The target is orotidine 5'-phosphate decarboxylase from Rhodobacterales.

Target sequence: MSRIAVGDICYNPTNGAFEARVDIDREGRTYRYPCSIPGTLMMDDATIRRSLTQQAQKMAGREGGLMSIR

Starting nanobody: QVQLVESGGGLVQAGGSLRLSCAASRRDVSIIRAAWFRQAPGKEREFVAKIDILKDITTYGDSVKGRFTISRDKGKNTVYLQMDSLKPEDTAVYYCAAPITEPIGGLLRLKTYWGQGTQVTVSS

Backbone model:
């Protein structure tokens, strides 16, 4: 089982991105990922959190195995 | 210190109207989206209406569609809920919630704030 927690979200208007630390608990260990997703303030909170979570999961997948991307 | 302040609640007879207001307590912050929820005693909190100010889109719960209208003032600090054709089942504490951007250095912290609630009572 894994748990995912999104930390405080800040918008960086210089970079056009939402920034947050995302924690993923895997089998008794916590992995913390510094995530940054492009976007605008038009995005709603659920979409922002989902995108940050998805980025962290992709980062975790790279650390735990191969990702097939051409 | 940002607070959302609801006002406009009260007692009204069925078929009547009320307008609720939700305002940020500070002028230097912005409301970009806002929503109204309600909770009657012993029931779960229910979504009522949502406005996305940047997209200019409104969304309503099925139970209030056609009777309630969410809107904003042009100053971006006050959101309204116009409630028409009120029914006794609309009786609840009404809460507003909004993500508010707060400047922190060169960044904007995005945090959702909730008001304390305003009572609406509709008598038959």
């Amino acid at each position: 089982m894994s748990r995912i927690a999104v930390g405080d979200i800040c918008y960086n208007p210089t970079n056009g991105a939402f920034e947050a630390r995302v924690d993923i608990d895997r089998e008794g260990r916590t992995y913390r990922y510094p995530c940054s997703i492009p976007g605008t303030l038009m995005m709603d909170d659920a979409t922002i959190r989902r995108s940050l979570t998805q980025q962290a999961q992709k980062m975790a997948g790279r650390e735990g195995g191969l990702m097939s991307i051409r | 210190q940002v607070q959302l302040v609801e006002s406009g609640g009260g007692l009204v007879q069925a078929g009547g109207s009320l307008r609720l207001s939700c305002a940020a307590s500070r002028r230097d912050v912005s409301i970009i989206r806002a929503a109204w929820f309600r909770q009657a005693p012993g029931k779960e909190r229910e979504f009522v209406a949502k406005i996305d100010i940047l997209k200019d889109i409104t969304t309503y719960g099925d139970s209030v569609k056609g009777r309630f209208t969410i809107s904003r003032d042009k100053g971006k600090n006050t959101v309204y809920l116009q409630m028409d054709s009120l029914k006794p089942e609309d009786t609840a504490v009404y809460y507003c919630a909004a993500p508010i951007t707060e400047p922190i250095g060169g960044l904007l912290r995005l945090k959702t704030y909730w008001g304390q609630g305003t009572q609406v009572t509709v008598s038959s």

All structures and outcomes below are computed predictions, and none has been tested in the lab.

What does T101V do in the first round? The binder's Thr101 (numbered sequentially along the chain) sits in CDR3 and grazes the target's Leu41. Predicted affinity increases, making this the running best. Val101 has no stable contact, but the target's Asp44 trades its packing with binder Arg33 for a salt bridge to binder Lys55, despite now lying near the binder's like-charged Asp52. The benefit may therefore be indirect.

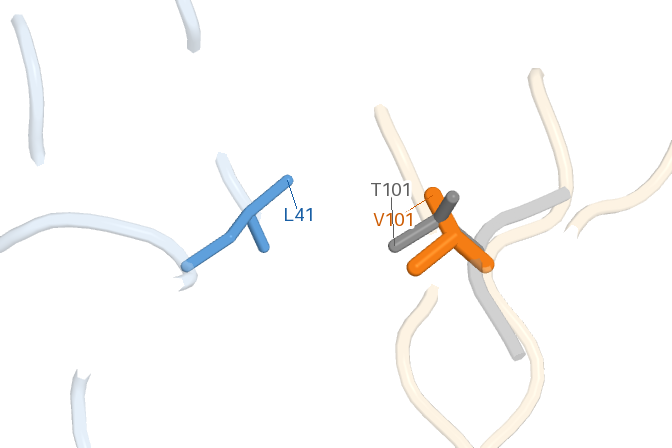
T101V beside target Leu41, with the old side chain gray, the new one orange and the target blue. Here and below, any dashes link polar atoms that lie close in one sampled model; the description keeps to bonds found in a majority of the models.

How does L108V fare? Leu108 in CDR3 rests against the target's Tyr11, and their backbones share a hydrogen bond. The variant underperforms badly in silico and cannot be placed reliably on the target. Valine is shorter and branches nearer the backbone, so it may fail to support this pairing.

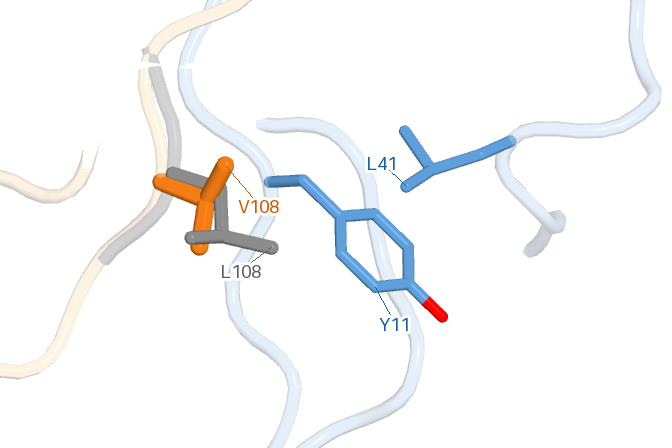
L108V with target Tyr11 and Leu41.

What about L54M? In CDR2, Leu54 lies against the target's hydrophobic loop residues Leu41 and Met42. The swap is predicted to be deleterious. Methionine keeps both partners, so the contacts don't explain the loss, though a more flexible chain may cost more to hold still.

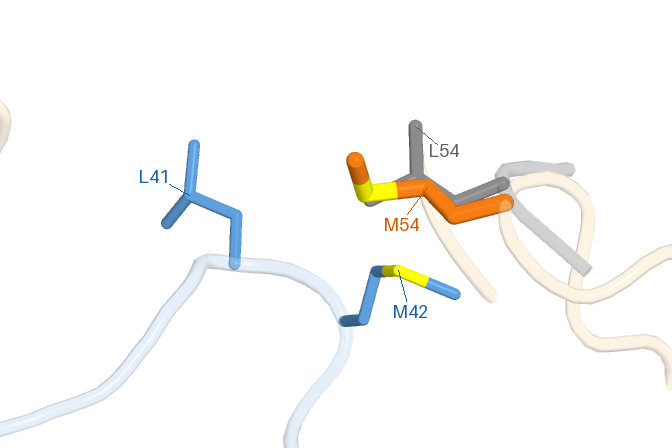
L54M with target Leu41 and Met42.

What happens with G106P+T112K? In CDR3, Gly106 brushes the target's Pro13, while Thr112 hydrogen-bonds to target Asp45. The pair is predicted to stabilize the complex and joins the running best. Pro106 still only brushes Pro13 and Lys112 has no lasting partner, but binder Leu110 now nestles against target Phe18 and Leu41. The salt bridge and like-charge encounter at target Asp44 both disappear. Proline may stiffen the loop helpfully, although neither swap is tested alone.

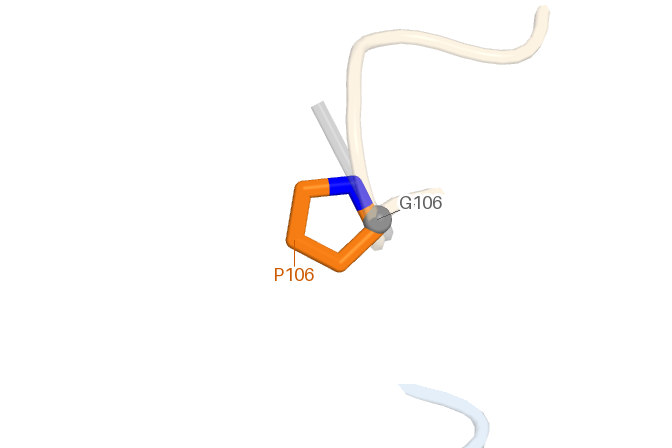
G106P, with no target residue near enough to draw.

Where does R109Y+L110D lead? The binder's Arg109 leans on target Cys10, and its Leu110 bonds to the backbone of target Ile9 while covering Phe18 and Leu41. Predicted affinity decreases sharply, and no dependable binding mode emerges. Putting a charge on that hydrophobic patch is a plausible cause, but the tyrosine may contribute.

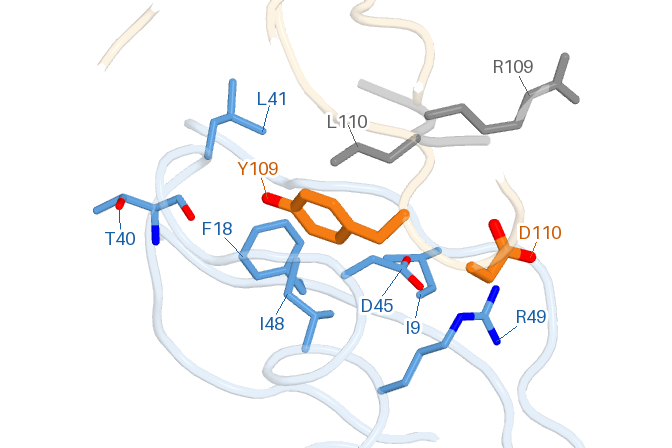
R109Y+L110D laid onto the earlier pose, with target residues including Ile9, Phe18 and Leu41.

And L108M+L110R? These two binder leucines make the backbone hydrogen bonds to Tyr11 and Ile9 on a target strand. The swaps are predicted to destabilize the complex severely, leaving its geometry uncertain. Both charges have now fared poorly at position 110, which suggests a need for a nonpolar side chain, though each came with a second swap.

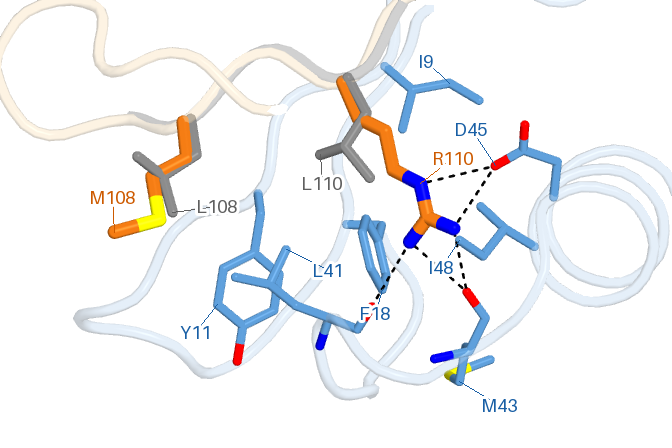
L108M+L110R with target residues including Ile9, Tyr11, Phe18 and Leu41.

What does the reversal V101T do now? The binder's Val101 has no consistent target contact. This variant underperforms the running best by a wide margin in silico. Thr101 again skims target Leu41 and binder Arg33 regains target Asp44, but binder Leu110 loses its hold on Leu41. That lost packing may explain the drop.

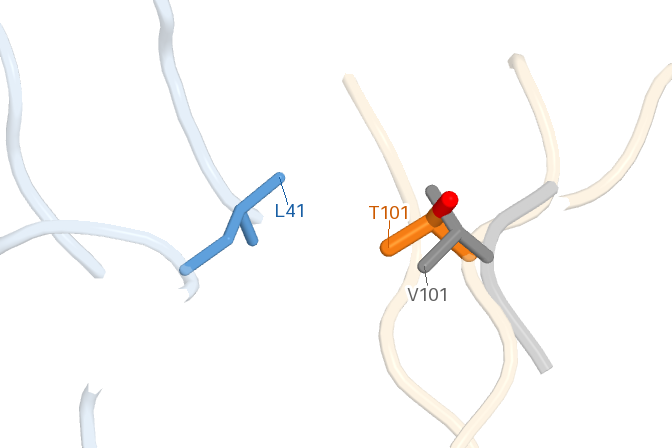
V101T with target Leu41.

How does L54Y compare? The binder's Leu54 still sits against target Leu41 and Met42. Predicted affinity decreases. Tyrosine reaches the same two residues, as methionine did, so the difference may lie in how well the more compact leucine fits.

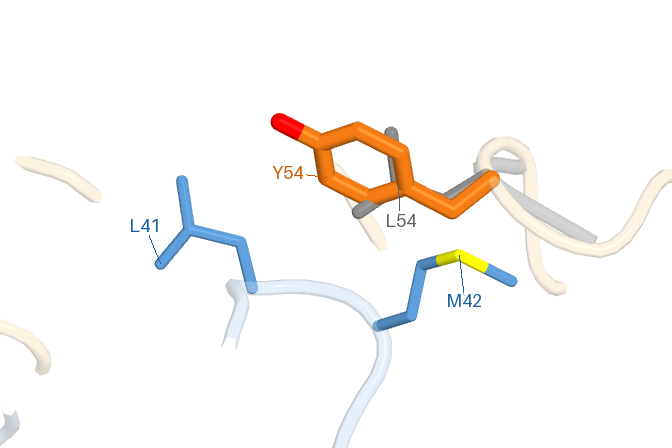
L54Y with target Leu41 and Met42.

What comes of K55R+L108T? Lys55 in CDR2 lies along target Met42, and binder Leu108 pairs with target Tyr11. The combination is predicted to be strongly deleterious, with no convincing placement of the nanobody. Threonine is short and branched like the valine tried at 108, making it the likelier cause, though the arginine cannot be cleared.

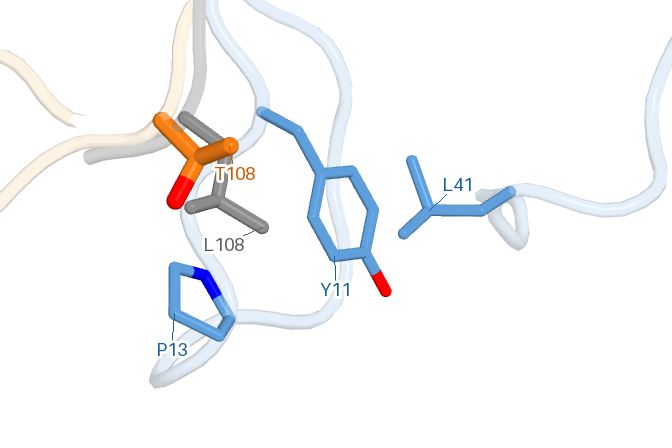
L108T with target Tyr11, Pro13 and Leu41.

What about P99L+V101T? Neither Pro99 nor Val101 in CDR3 keeps a regular contact with the target. The pair outperforms the running best in silico and replaces it. Leu99 lightly meets target Asp45, and Thr101 settles against target Leu41. Binder Arg33 adds a hydrogen bond to the backbone of target Met42, and binder Leu110 gains target Tyr11, while binder Leu54 lets go of Met42. Since V101T alone did so poorly on the same background, P99L makes the difference, perhaps by reshaping CDR3.

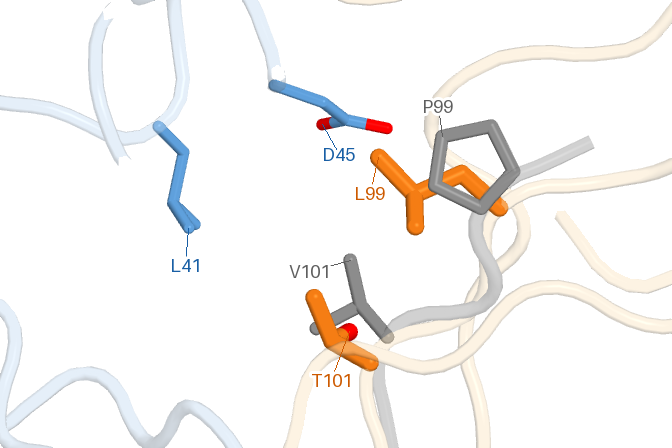
P99L+V101T with target Leu41 and Asp45.

How does K55V+T101F turn out? The binder's Lys55 and Thr101 contact target Met42 and Leu41, respectively. Predicted affinity decreases steeply. Phe101 reaches target Phe18 as well as Leu41, but Val55 hardly meets Met42. Binder Arg33 loses its hydrogen bonds to the Leu41 and Met42 backbones, and binder Leu110 exchanges packing with target Tyr11 for Ile9. The added hydrophobic contact apparently cannot repay these losses.

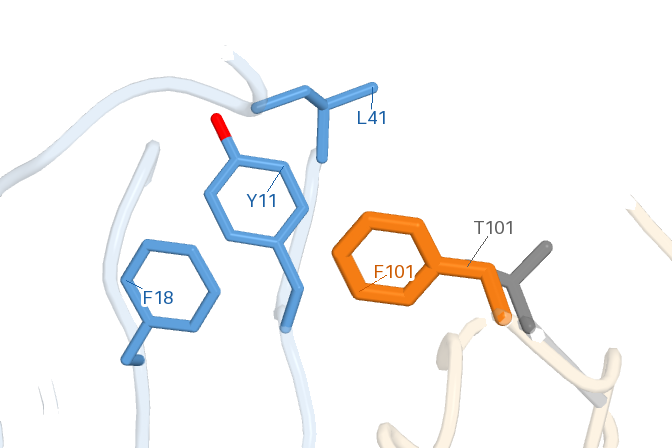
T101F with target Tyr11, Phe18 and Leu41.

What does K55M+L108F bring? Binder Lys55 rests on target Met42, and binder Leu108 on target Tyr11. This round's variant is predicted to destabilize the complex. Met55 retains Met42, and Phe108 retains the backbone bond, but its ring lies against target Pro13 instead of Tyr11. That shift could be the cost, although the swaps aren't separated.

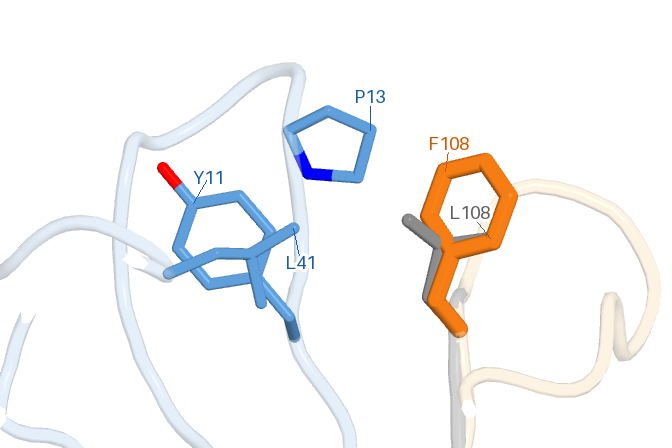
L108F with target Tyr11, Pro13 and Leu41.

What follows from L107T+L108G? Binder Leu107 covers target Cys10 and Asn12, on either side of the Tyr11 held by Leu108. The result is predicted to be highly deleterious. The nanobody adopts a different pose, with both new residues only glancing off the target around Asp23, Thr30 and Arg32. Removing both leucines probably strips away the packing that holds CDR3 on its strand.

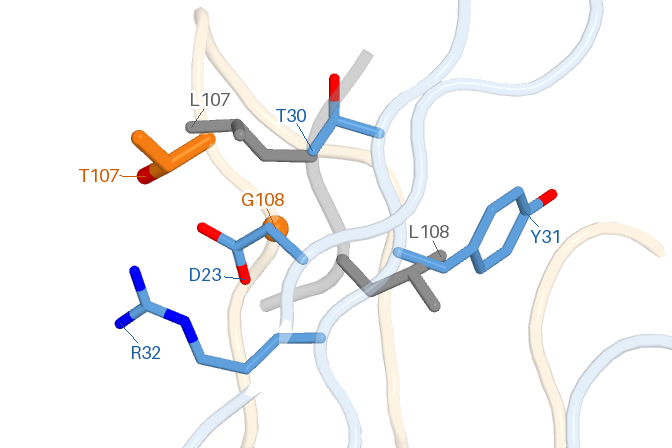
L107T+L108G, with the old binder laid onto the new pose near target Asp23, Thr30, Tyr31 and Arg32.

How about L54F+K112P? Binder Leu54 now contacts target Leu41, and binder Lys112 just reaches target Asp45. The variant underperforms in silico. Phe54 spans target Leu41 and Met42, Pro112 has no persistent partner, and binder Asp52 moves close to target Asp44. Charge repulsion, extra bulk at 54 or a constrained backbone at 112 could each be responsible.

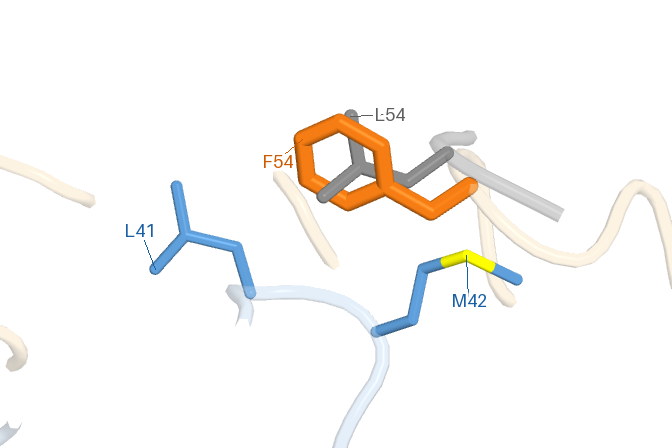
L54F with target Leu41 and Met42.

What is the effect of E102S+R109P? In CDR3, Glu102 has no settled contact, while Arg109 lies against target Cys10. The pair is predicted to destabilize the complex greatly, and no trustworthy pose is found. Proline is the natural suspect, since it could distort the backbone between the two binder residues that bond to the target strand.

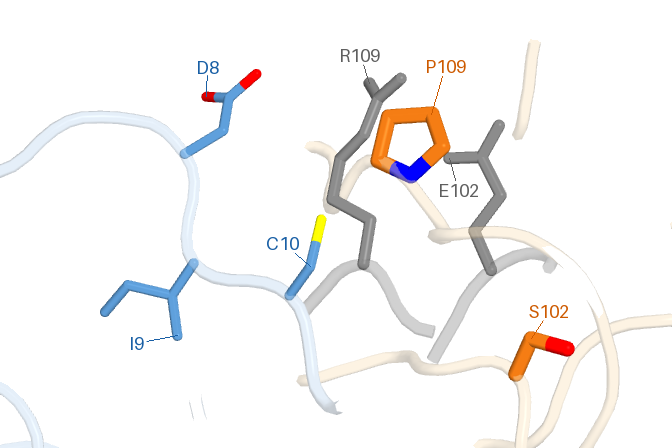
E102S+R109P laid onto the earlier pose, with target Asp8, Ile9 and Cys10.

Where does I32L+R109K land? Ile32 in CDR1 makes faint contact with target Leu41, and binder Arg109 sits on target Cys10. The pair is predicted to be neutral, so the running best stays. Leu32 meets Leu41 more fully, and Lys109 keeps Cys10 while adding a salt bridge to target Asp8. However, binder Thr101 loses Leu41 and binder Asp52 approaches target Asp44, so gains and losses may cancel.

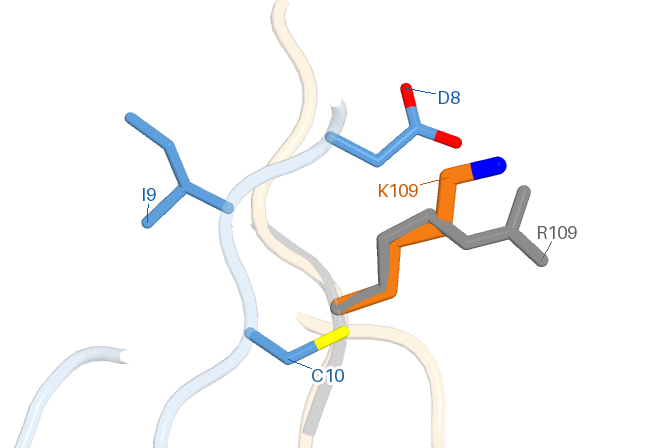
R109K with target Asp8, Ile9 and Cys10.

What does I32P do? The binder's Ile32 only grazes target Leu41. Predicted affinity decreases. Pro32 makes no sustained contact, and binder Thr101 slips off Leu41, which hints that a change in CDR1 can unsettle CDR3.

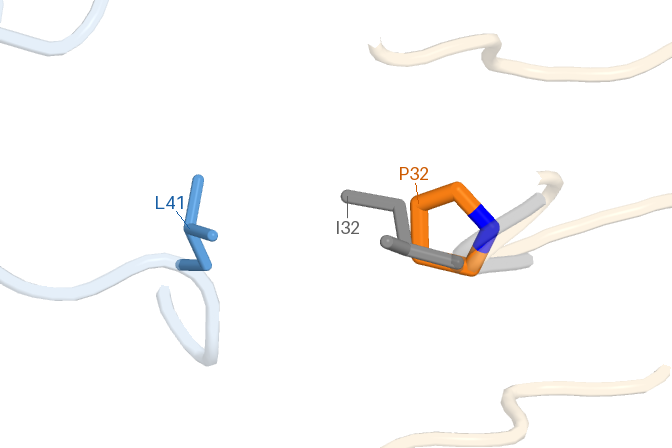
I32P with target Leu41.

The best design overall comes from the tenth round and carries P99L+G106P+T112K, with position 101 back to threonine. It far outperforms the starting nanobody in silico, and its interface is predicted with moderate confidence.

Final design: QVQLVESGGGLVQAGGSLRLSCAASRRDVSIIRAAWFRQAPGKEREFVAKIDILKDITTYGDSVKGRFTISRDKGKNTVYLQMDSLKPEDTAVYYCAALITEPIGPLLRLKKYWGQGTQVTVSS

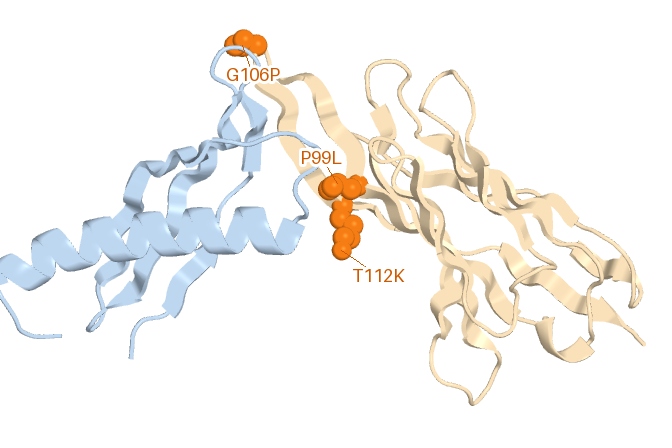
The final complex, with the target pale blue, the binder pale orange and side chains that differ from the start as orange spheres.

The predictions favor a binder that holds two parts of this target. Along the target strand from Ile9 to Asn12, binder Leu108 and Leu110 supply backbone hydrogen bonds and hydrophobic packing, supported by Leu107 and a long side chain at 109, arginine or possibly lysine. At the target loop, binder Arg33 hydrogen-bonds to the backbones of Leu41, Met42 and Met43 and forms a salt bridge with nearby Asp45. The binder's Leu54, Lys55 and Thr101 cover that loop's nonpolar side chains.

Residues with little direct contact matter too: the models favor Thr101 when Leu99 accompanies it, valine there otherwise, and Pro106 with Lys112. They disfavor shortening Leu108, enlarging Leu54 and placing proline at 32. On the less certain evidence of paired swaps, they also argue against a charge at 110, proline at 109 and changes that cost Arg33 its hydrogen bonds.